# Fitting a helical minibinder around the tryptophan of MobC

A lone tryptophan sits among the helices of MobC, a relaxasome subunit from Rhodobacterales, offering a broad aromatic ring for a binder to cover. Here a 72-residue minibinder against that site was varied by a script, with each mutant built on the best design so far, the baseline. All structures and binding effects described here were computed, and none was measured.

Target sequence: MGTSCLAPYPHSGKKRNRNEQQSDEMVRTIEQQVAEAQAKLARLKTRAKAQDTRRKIIVGAIVTTEALKDPKIAKWLASTLRKNATREVDQKELAGLLADLDAKAQSAGVGEA

Starting binder: SDDDPRAIILAVLFDILLAYIQGASEDELKEKFRNAVEIYRENGLEEHYDQLADLAEVAGLTEFYEELIAAS

Backbone model:
Amino acid sequence: MGTSCLAPYPHSGKKRNRNEQQSDEMVRTIEQQVAEAQAKLARLKTRAKAQDTRRKIIVGAIVTTEALKDPKIAKWLASTLRKNATREVDQKELAGLLADLDAKAQSAGVGEA
Amino acid sequence: SDDDPRAIILAVLFDILLAYIQGASEDELKEKFRNAVEIYRENGLEEHYDQLADLAEVAGLTEFYEELIAAS
Repeated sequence: MGTSCLAPYPHSGKKRNRNEQQSDEMVRTIEQQVAEAQAKLARLKTRAKAQDTRRKIIVGAIVTTEALKDPKIAKWLASTLRKNATREVDQKELAGLLADLDAKAQSAGVGEA
Repeated sequence: SDDDPRAIILAVLFDILLAYIQGASEDELKEKFRNAVEIYRENGLEEHYDQLADLAEVAGLTEFYEELIAAS
């Protein structure tokens, strides 16, 4: 049985296949790295936008709630919103809130009387 | 309208106000005011400093803010 097939020289065939696989990986690392980086950037931008929108909603809710409890914050917020919400649509949407903030801001003076 | 100075202004102001509401330390608030002034200068927003000054008064940091602006 000593000569029934020395040979399937697995070393030479497999060695070549590994070199080809390694060469494909090397080519892929440059061009694929660019494609992967672009995909990562797009996903990060989408996540950052969603996080930014959620953060703005949370901040707005907290600030509005606390401003309606504190005359100093209410006065500041009403002034700041009037200075920065210049579009008519925004002014209409904020009108009720601004009235509530003004009433809260004035309550400090009345409470002392 | 060309760009959104009001979005930058409101983001900065509400970041400070939120920290104040949540009980941030005086040192944390001072650092936020330093960062705000830097952002305002980087974006050419010096004409809007009055809103930031008013917020410093709410936070009890008027003297610090005035020194910050004078040094900047």

At the start, the binder surrounded the target's Trp76 with Leu13, Phe14 and Leu17 from helix 1 and Gln51, Leu55 and Val58 from helix 3. Helix 1 also covered MobC's hydrophobic patch of Val59, Ile62 and Val63, while helix 3 reached its Lys83 and Asn84.

## The charged rim

The first mutant, A11D, changed a helix 1 alanine with no steady target contact. Predicted affinity rose, and this became the baseline. Asp11 formed a salt bridge with MobC's Arg55, which apparently outweighed both the nearby negative charge of the target's Asp52 and a lost backbone hydrogen bond between binder Val58 and target Lys72.

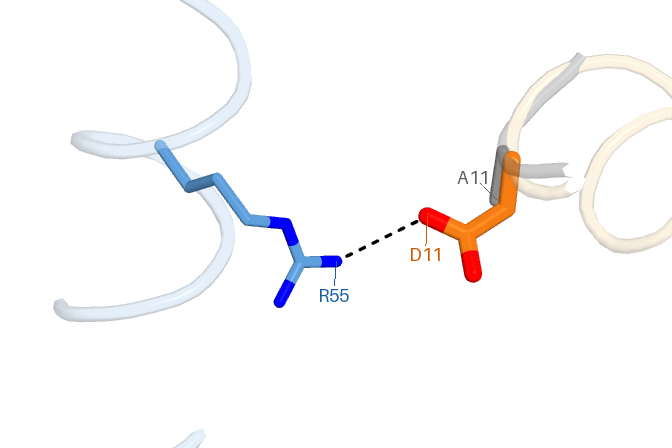
A11D beside MobC's Arg55, with the old side chain in gray, the new one in orange and the target's residues in blue. In every panel, a dashed line is a polar contact in that particular model; the text follows the consensus of the predictions, so the two can differ.

On helix 3, D54E lengthened an aspartate that only grazed the target's Trp76. Predicted binding was essentially unchanged, so the baseline stayed. Glu54 gained a salt bridge to MobC's Lys83, but exposed ion pairs often do little more than repay the cost of displacing water.

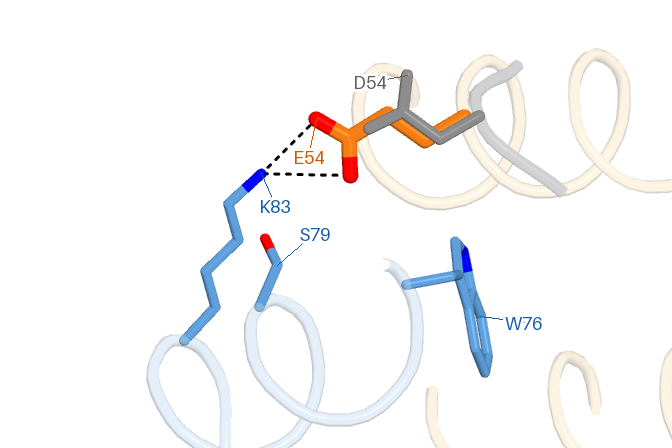
D54E with the target's Trp76, Ser79 and Lys83.

D11A/D15E removed the aspartate paired with MobC's Arg55 and extended another that had no steady partner. The mutant underperformed in silico. Neither new residue held a target contact, making the lost salt bridge the likeliest cause.

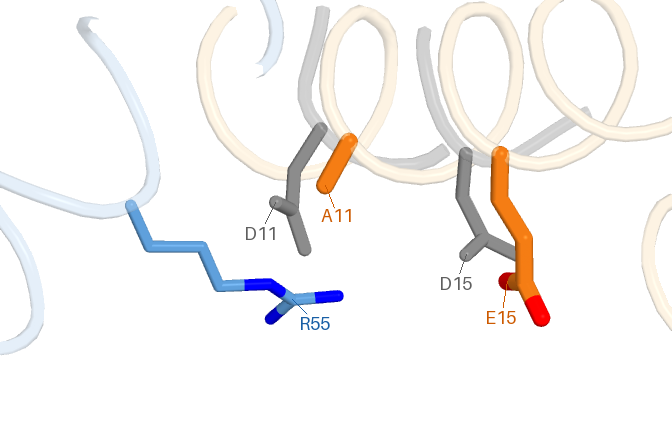
D11A/D15E near the target's Arg55.

## Around Trp76

L13F/Q51S altered Leu13, which lay against the target's Trp76, and Gln51, which touched its Lys83 and hydrogen-bonded to Trp76 and Asn84. Predicted affinity fell sharply, and the binder could no longer be placed reliably. Crowding by the phenyl ring was one possibility, though this pair alone could not assign blame.

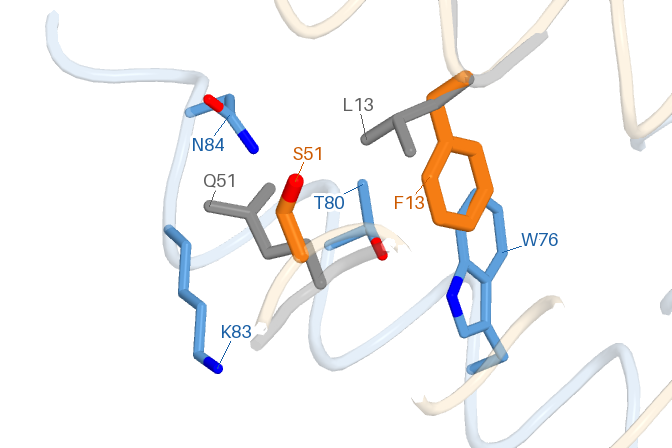
L13F/Q51S with MobC's Trp76, Thr80, Lys83 and Asn84.

D11M/L13G/F14Y replaced the partner of MobC's Arg55 and two residues touching its Trp76, of which Phe14 also reached Leu77. The combination was computed to be highly unfavorable. No dependable pose emerged, plausibly because it removed a charge, put flexible glycine in a helix and brought a hydroxyl to a greasy surface.

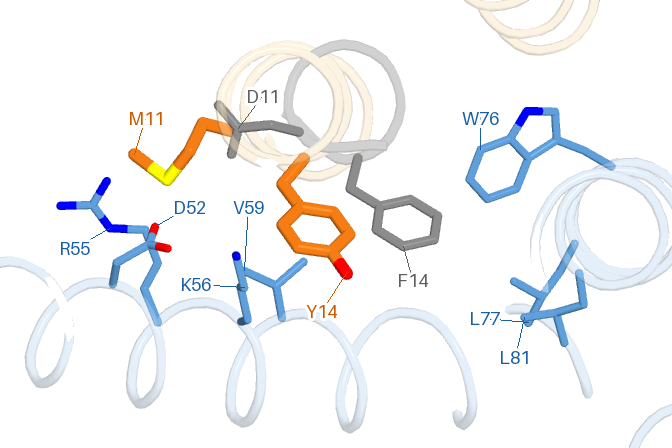
D11M and F14Y among target residues including Arg55, Val59, Trp76 and Leu77.

Q51S then appeared alone, shortening the glutamine beside the target's Lys83 and Asn84. It performed about like the baseline in silico and was not kept. Serine lost both of those contacts but retained the backbone hydrogen bond to Trp76, and binder Val58 regained its bond to MobC's Lys72. This pointed to L13F, alone or in combination, as the earlier pair's problem.

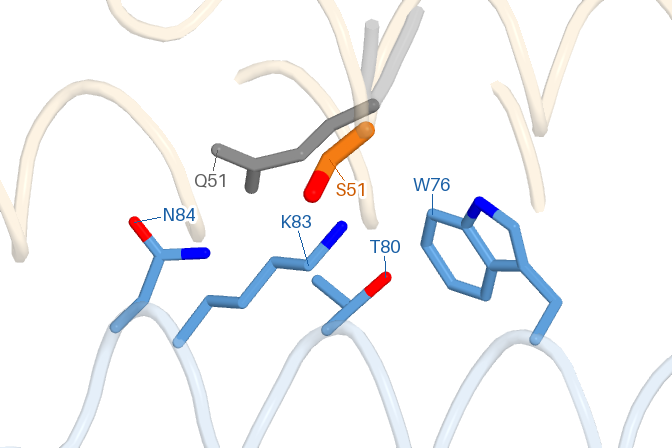
Q51S with the target's Trp76, Thr80, Lys83 and Asn84.

D54L put a hydrophobic side chain where aspartate had skimmed MobC's Trp76. Predicted affinity held level, and the baseline stood. Leu54 only brushed the target's Trp76 and Ser79, probably burying little surface, and new hydrogen bonds from binder Gln51 to MobC's Ser79 and Thr80 brought no evident benefit.

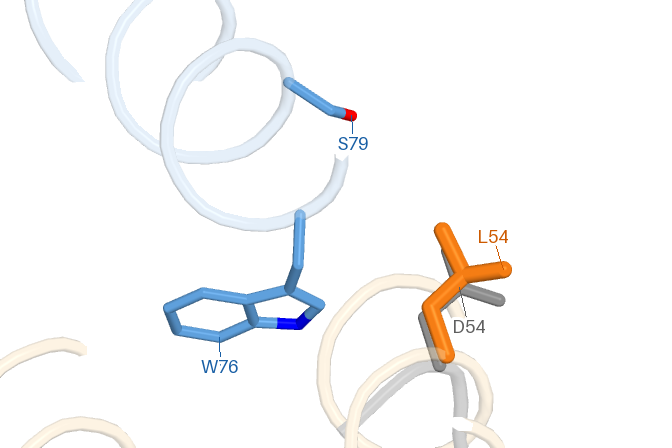
D54L beside the target's Trp76 and Ser79.

L13F/L17D/L55Y exchanged three leucines around MobC's Trp76, with Leu17 also touching its Val63 and Ile73. This mutant was expected to be a far weaker binder, and its placement was uncertain. Burying a carboxylate while adding two large rings could have disrupted the hydrophobic cluster.

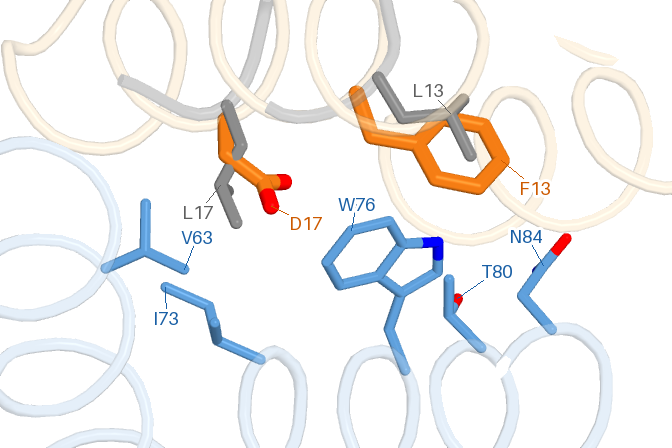
L13F and L17D with target residues including Val63, Ile73 and Trp76.

## The hydrophobic patch and its neighbors

In L10T/D11E/L18E, the outgoing Leu10 had touched the target's Asn84, Asp11 its Arg55, and Leu18 its Val59 and Ile62. The replacements were predicted to impair binding severely, leaving no trustworthy pose. Glutamate facing two aliphatic side chains was a reasonable suspect, but was never tested alone.

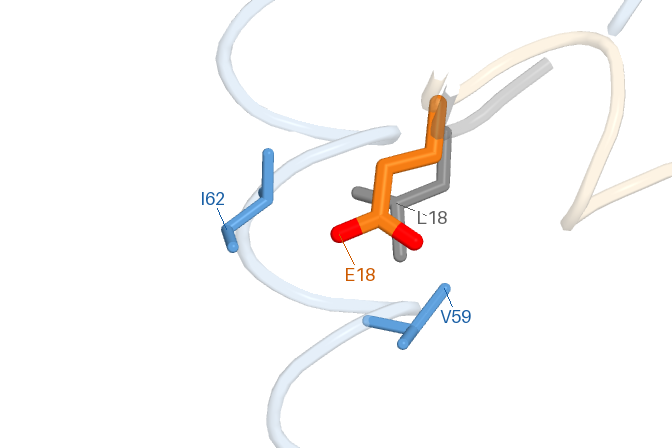
L18E opposite MobC's Val59 and Ile62.

L13I/L17F reshaped two leucines that between them covered the target's Trp76, Val63 and Ile73. Predicted affinity fell steeply, and the complex had no well-defined arrangement. Both replacements were hydrophobic, which suggested that shape mattered here as well as greasiness.

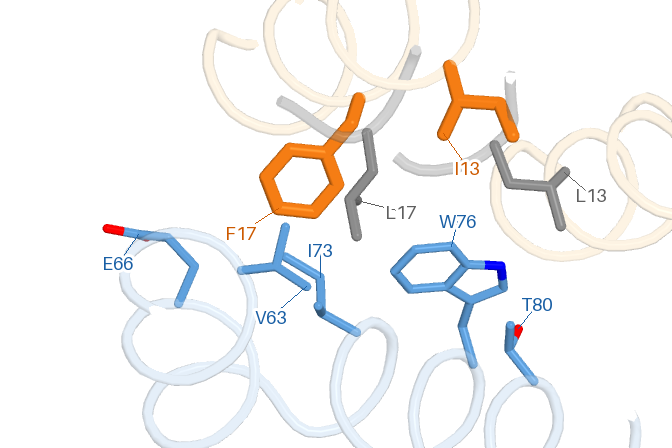
L13I/L17F with MobC's Val63, Glu66, Ile73, Trp76 and Thr80.

Q22Y/D54F placed rings at two fringe positions, where Gln22 had lightly touched MobC's Ile62 and Asp54 its Trp76. The pair was computed to be unfavorable. Yet Tyr22 settled against the target's Ile62, and Phe54 against its Lys75, Trp76 and Ser79, so the contacts did not explain the decline.

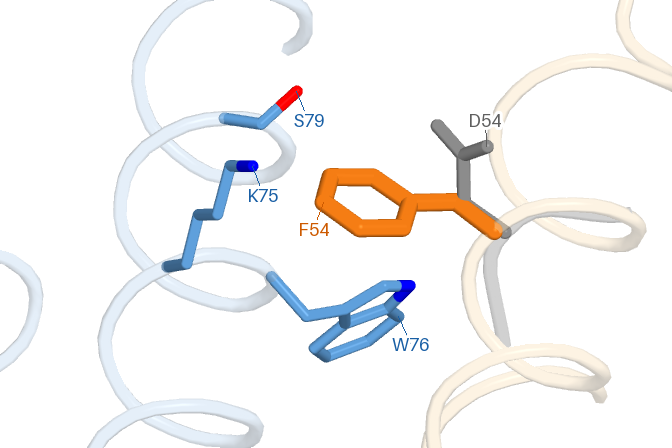
D54F with the target's Lys75, Trp76 and Ser79.

L13F/F14M/L55G changed three residues resting on MobC's Trp76, one of them, Phe14, also on Leu77. The result was expected to be a weaker binder. Phe13 spread across the target's Val63, Trp76, Leu77 and Thr80, perhaps accommodated by its smaller neighbors. However, Met14 touched only Val59, Gly55 hardly reached Trp76, and binder Leu18 and Ile21 lost contact with MobC's Ile62 and Val63, respectively, suggesting a poorer overall fit.

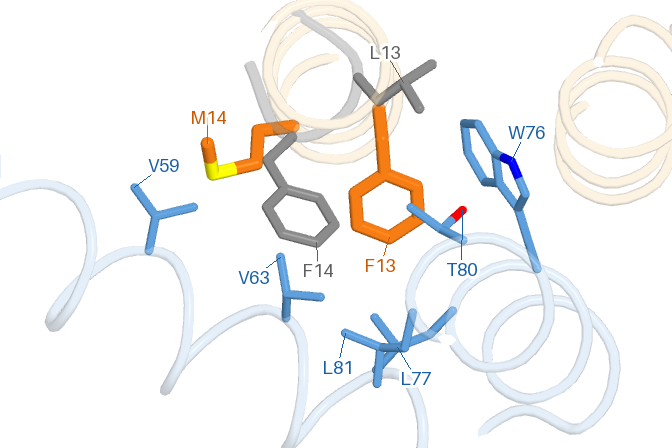
L13F and F14M among target residues including Val59, Val63, Trp76 and Leu77.

I8L/L18A/N35D trimmed the leucine on the target's Val59 and Ile62 and changed two residues without steady contacts, in helices 1 and 2. It outperformed the baseline in silico and took its place. Ala18 still touched Val59, while binder Phe14 reached MobC's Val63, Ile21 reached its Ile62, and Asp15 formed a salt bridge with its Arg55. The smaller side chain may have let helix 1 settle closer, although the other replacements could have contributed.

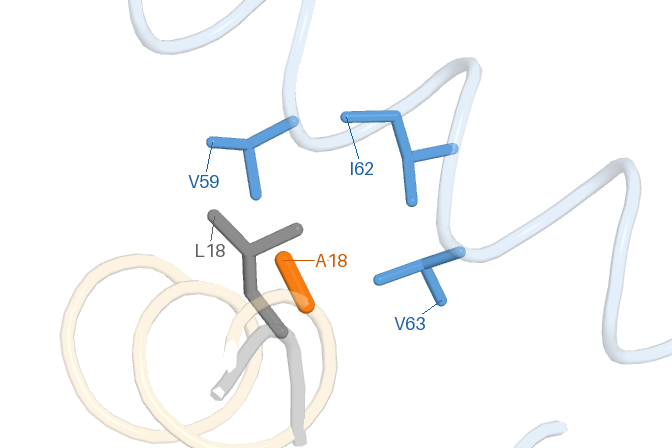
L18A facing MobC's Val59, Ile62 and Val63.

D4G/A18G removed an aspartate that grazed the target's Thr86 and the methyl group resting on its Val59. Predicted affinity fell a long way, with no reliable binding geometry. Glycine may have loosened helix 1 as well as giving up that hydrophobic contact.

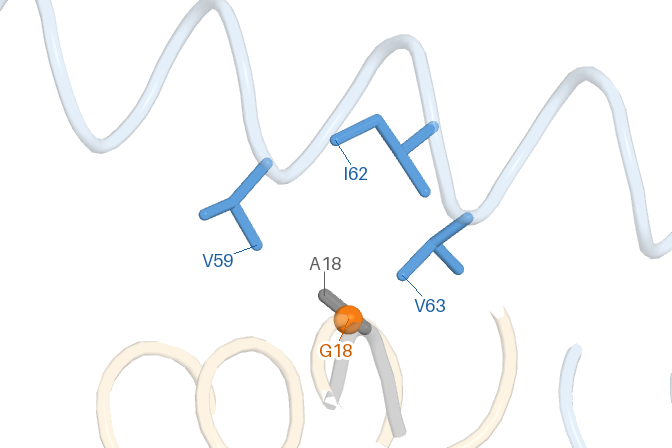
A18G with the target's Val59, Ile62 and Val63.

## From the Asn84 edge across to Ile73

R6W swapped the arginine lying against MobC's Asn84 for tryptophan. This single replacement was predicted to impair binding greatly. Trp6 still touched Asn84 and added the target's Ala85, so the contacts gave no clear explanation, though a rigid, bulky ring may have suited this polar edge poorly.

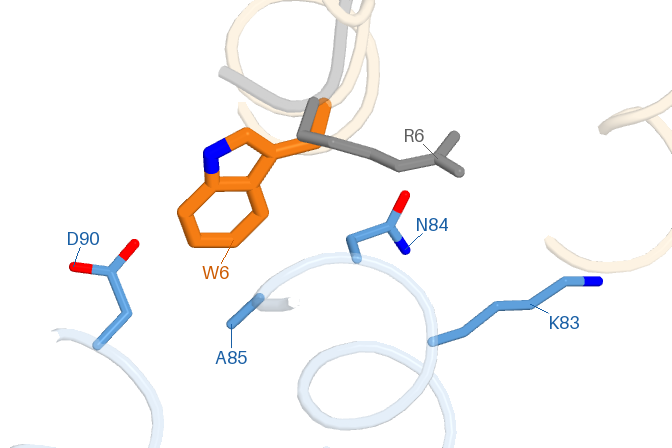
R6W near MobC's Lys83, Asn84, Ala85 and Asp90.

R6Q gave the same position beside the target's Asn84 a neutral, polar side chain. Computed binding barely moved, and arginine stayed. Gln6 preserved the contact, implying that a positive charge was not essential there.

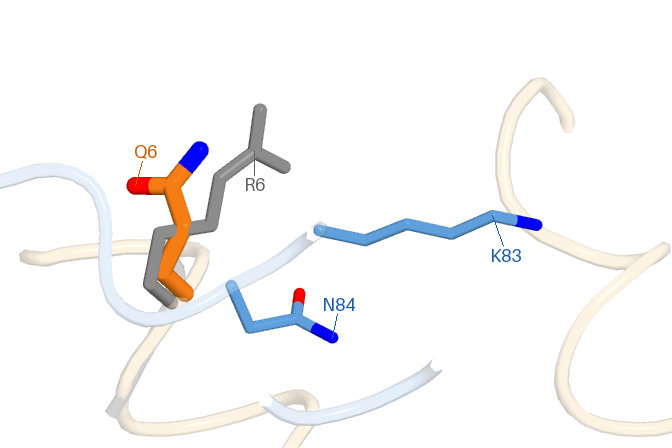
R6Q beside the target's Lys83 and Asn84.

L13Q/Q51K replaced a leucine on MobC's Trp76 and the glutamine that met its Lys83 and Asn84. The mutant underperformed badly in silico and could not be positioned with confidence. A polar amide against the ring, repulsion between the new lysine and the target's Lys83, or both could have been responsible.

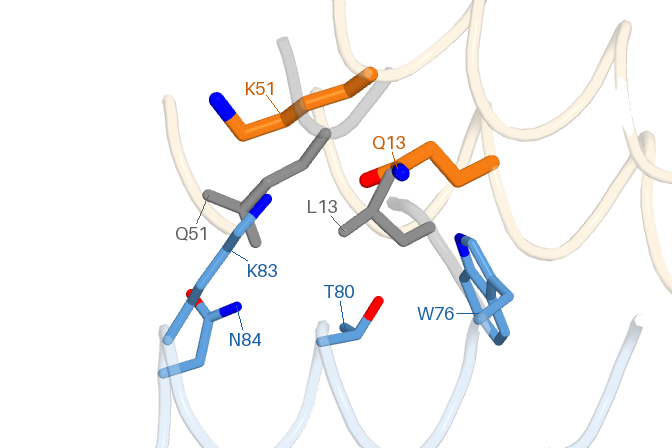
L13Q/Q51K with MobC's Trp76, Thr80, Lys83 and Asn84.

R6K/L55A changed the arginine on the target's Asn84 and shortened a leucine on its Trp76. The pair was predicted to improve binding and became the baseline. Lys6 kept the Asn84 contact and hydrogen-bonded to the backbone of MobC's Lys83, while Ala55 scarcely met Trp76. Binder Asp54 gained a salt bridge to Lys83, and Phe14 added the target's Val59 and Gly60. These gains seemingly outweighed Asp15 losing MobC's Arg55 and Leu17 losing its Val63 and Ile73, but neither replacement could be credited alone.

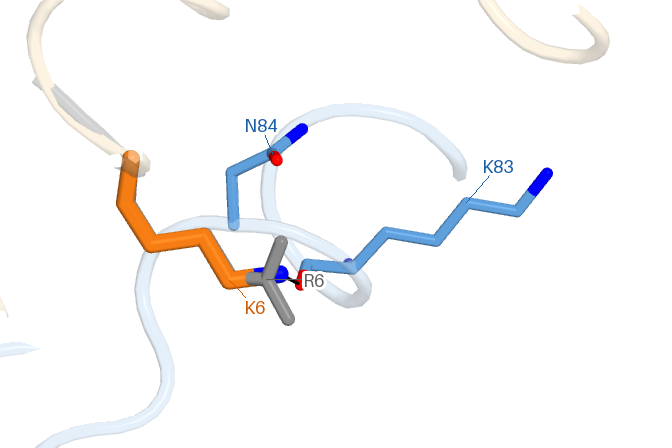
R6K beside the target's Lys83 and Asn84.

L17F/I21L/V58I altered Leu17 on MobC's Trp76, Ile21 on its Ile62, Val63, Glu66 and Ile73, and Val58 on its Lys72 and Trp76. The mutant was expected to be a much weaker binder. Phe17 added the target's Ile73, but Leu21 lost Ile62, and Ile58 lost both packing and the backbone hydrogen bond with Lys72. Altered side-chain shapes had probably upset a close fit.

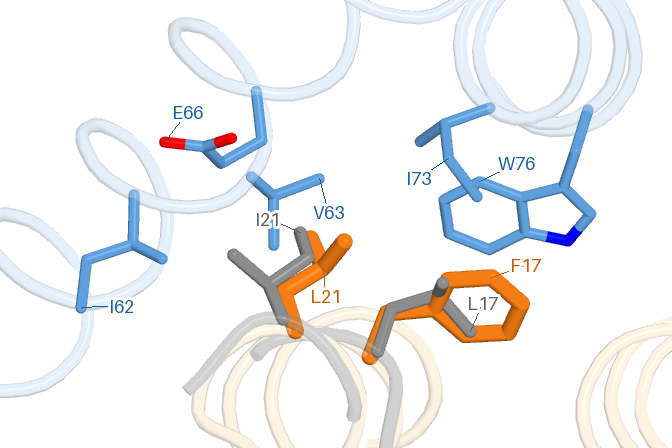
L17F and I21L with MobC's Ile62, Val63, Glu66, Ile73 and Trp76.

## The whole interface

The best design overall carried R6K/I8L/A11D/L18A/N35D/L55A. It was expected to be a far stronger binder than the start, and its interface was modelled with confidence.

Final binder: SDDDPKALILDVLFDILAAYIQGASEDELKEKFRDAVEIYRENGLEEHYDQLADAAEVAGLTEFYEELIAAS

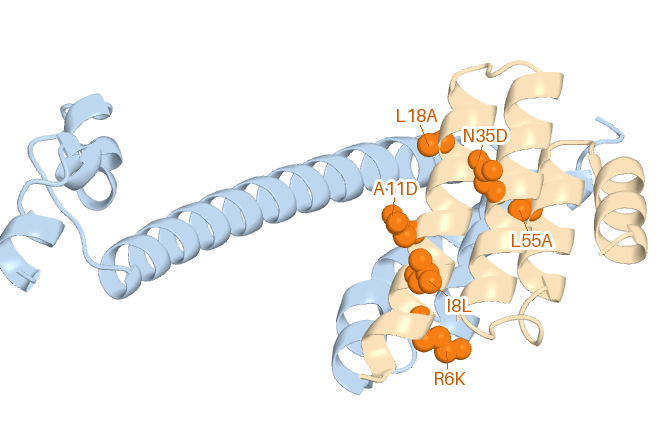
The final complex, with MobC in pale blue, the binder in pale orange and side chains that differ from the start as orange spheres.

The predictions favored a closely fitted hydrophobic center: binder Leu13, Phe14, Leu17 and Val58 around MobC's Trp76, with Phe14 and Ile21 on the neighboring aliphatic patch. Alanine suited binder positions 18 and 55, although each arrived with other replacements.

At the rim, they favored aspartate at position 11 facing the target's Arg55, the only gain traced to a single replacement, and a flexible polar side chain at position 6 beside its Asn84. Binder Asp50 and Asp54 paired with MobC's Lys83, though position 54 also tolerated glutamate or leucine, and position 51 serine.

The changes to avoid, mostly inferred from combined replacements, were glycine in helix 1, polar or charged groups at positions 13, 17 and 18, and large rings at 6, 13 and 17. In these models, MobC preferred side chains that fitted its surface to ones that merely touched more of it.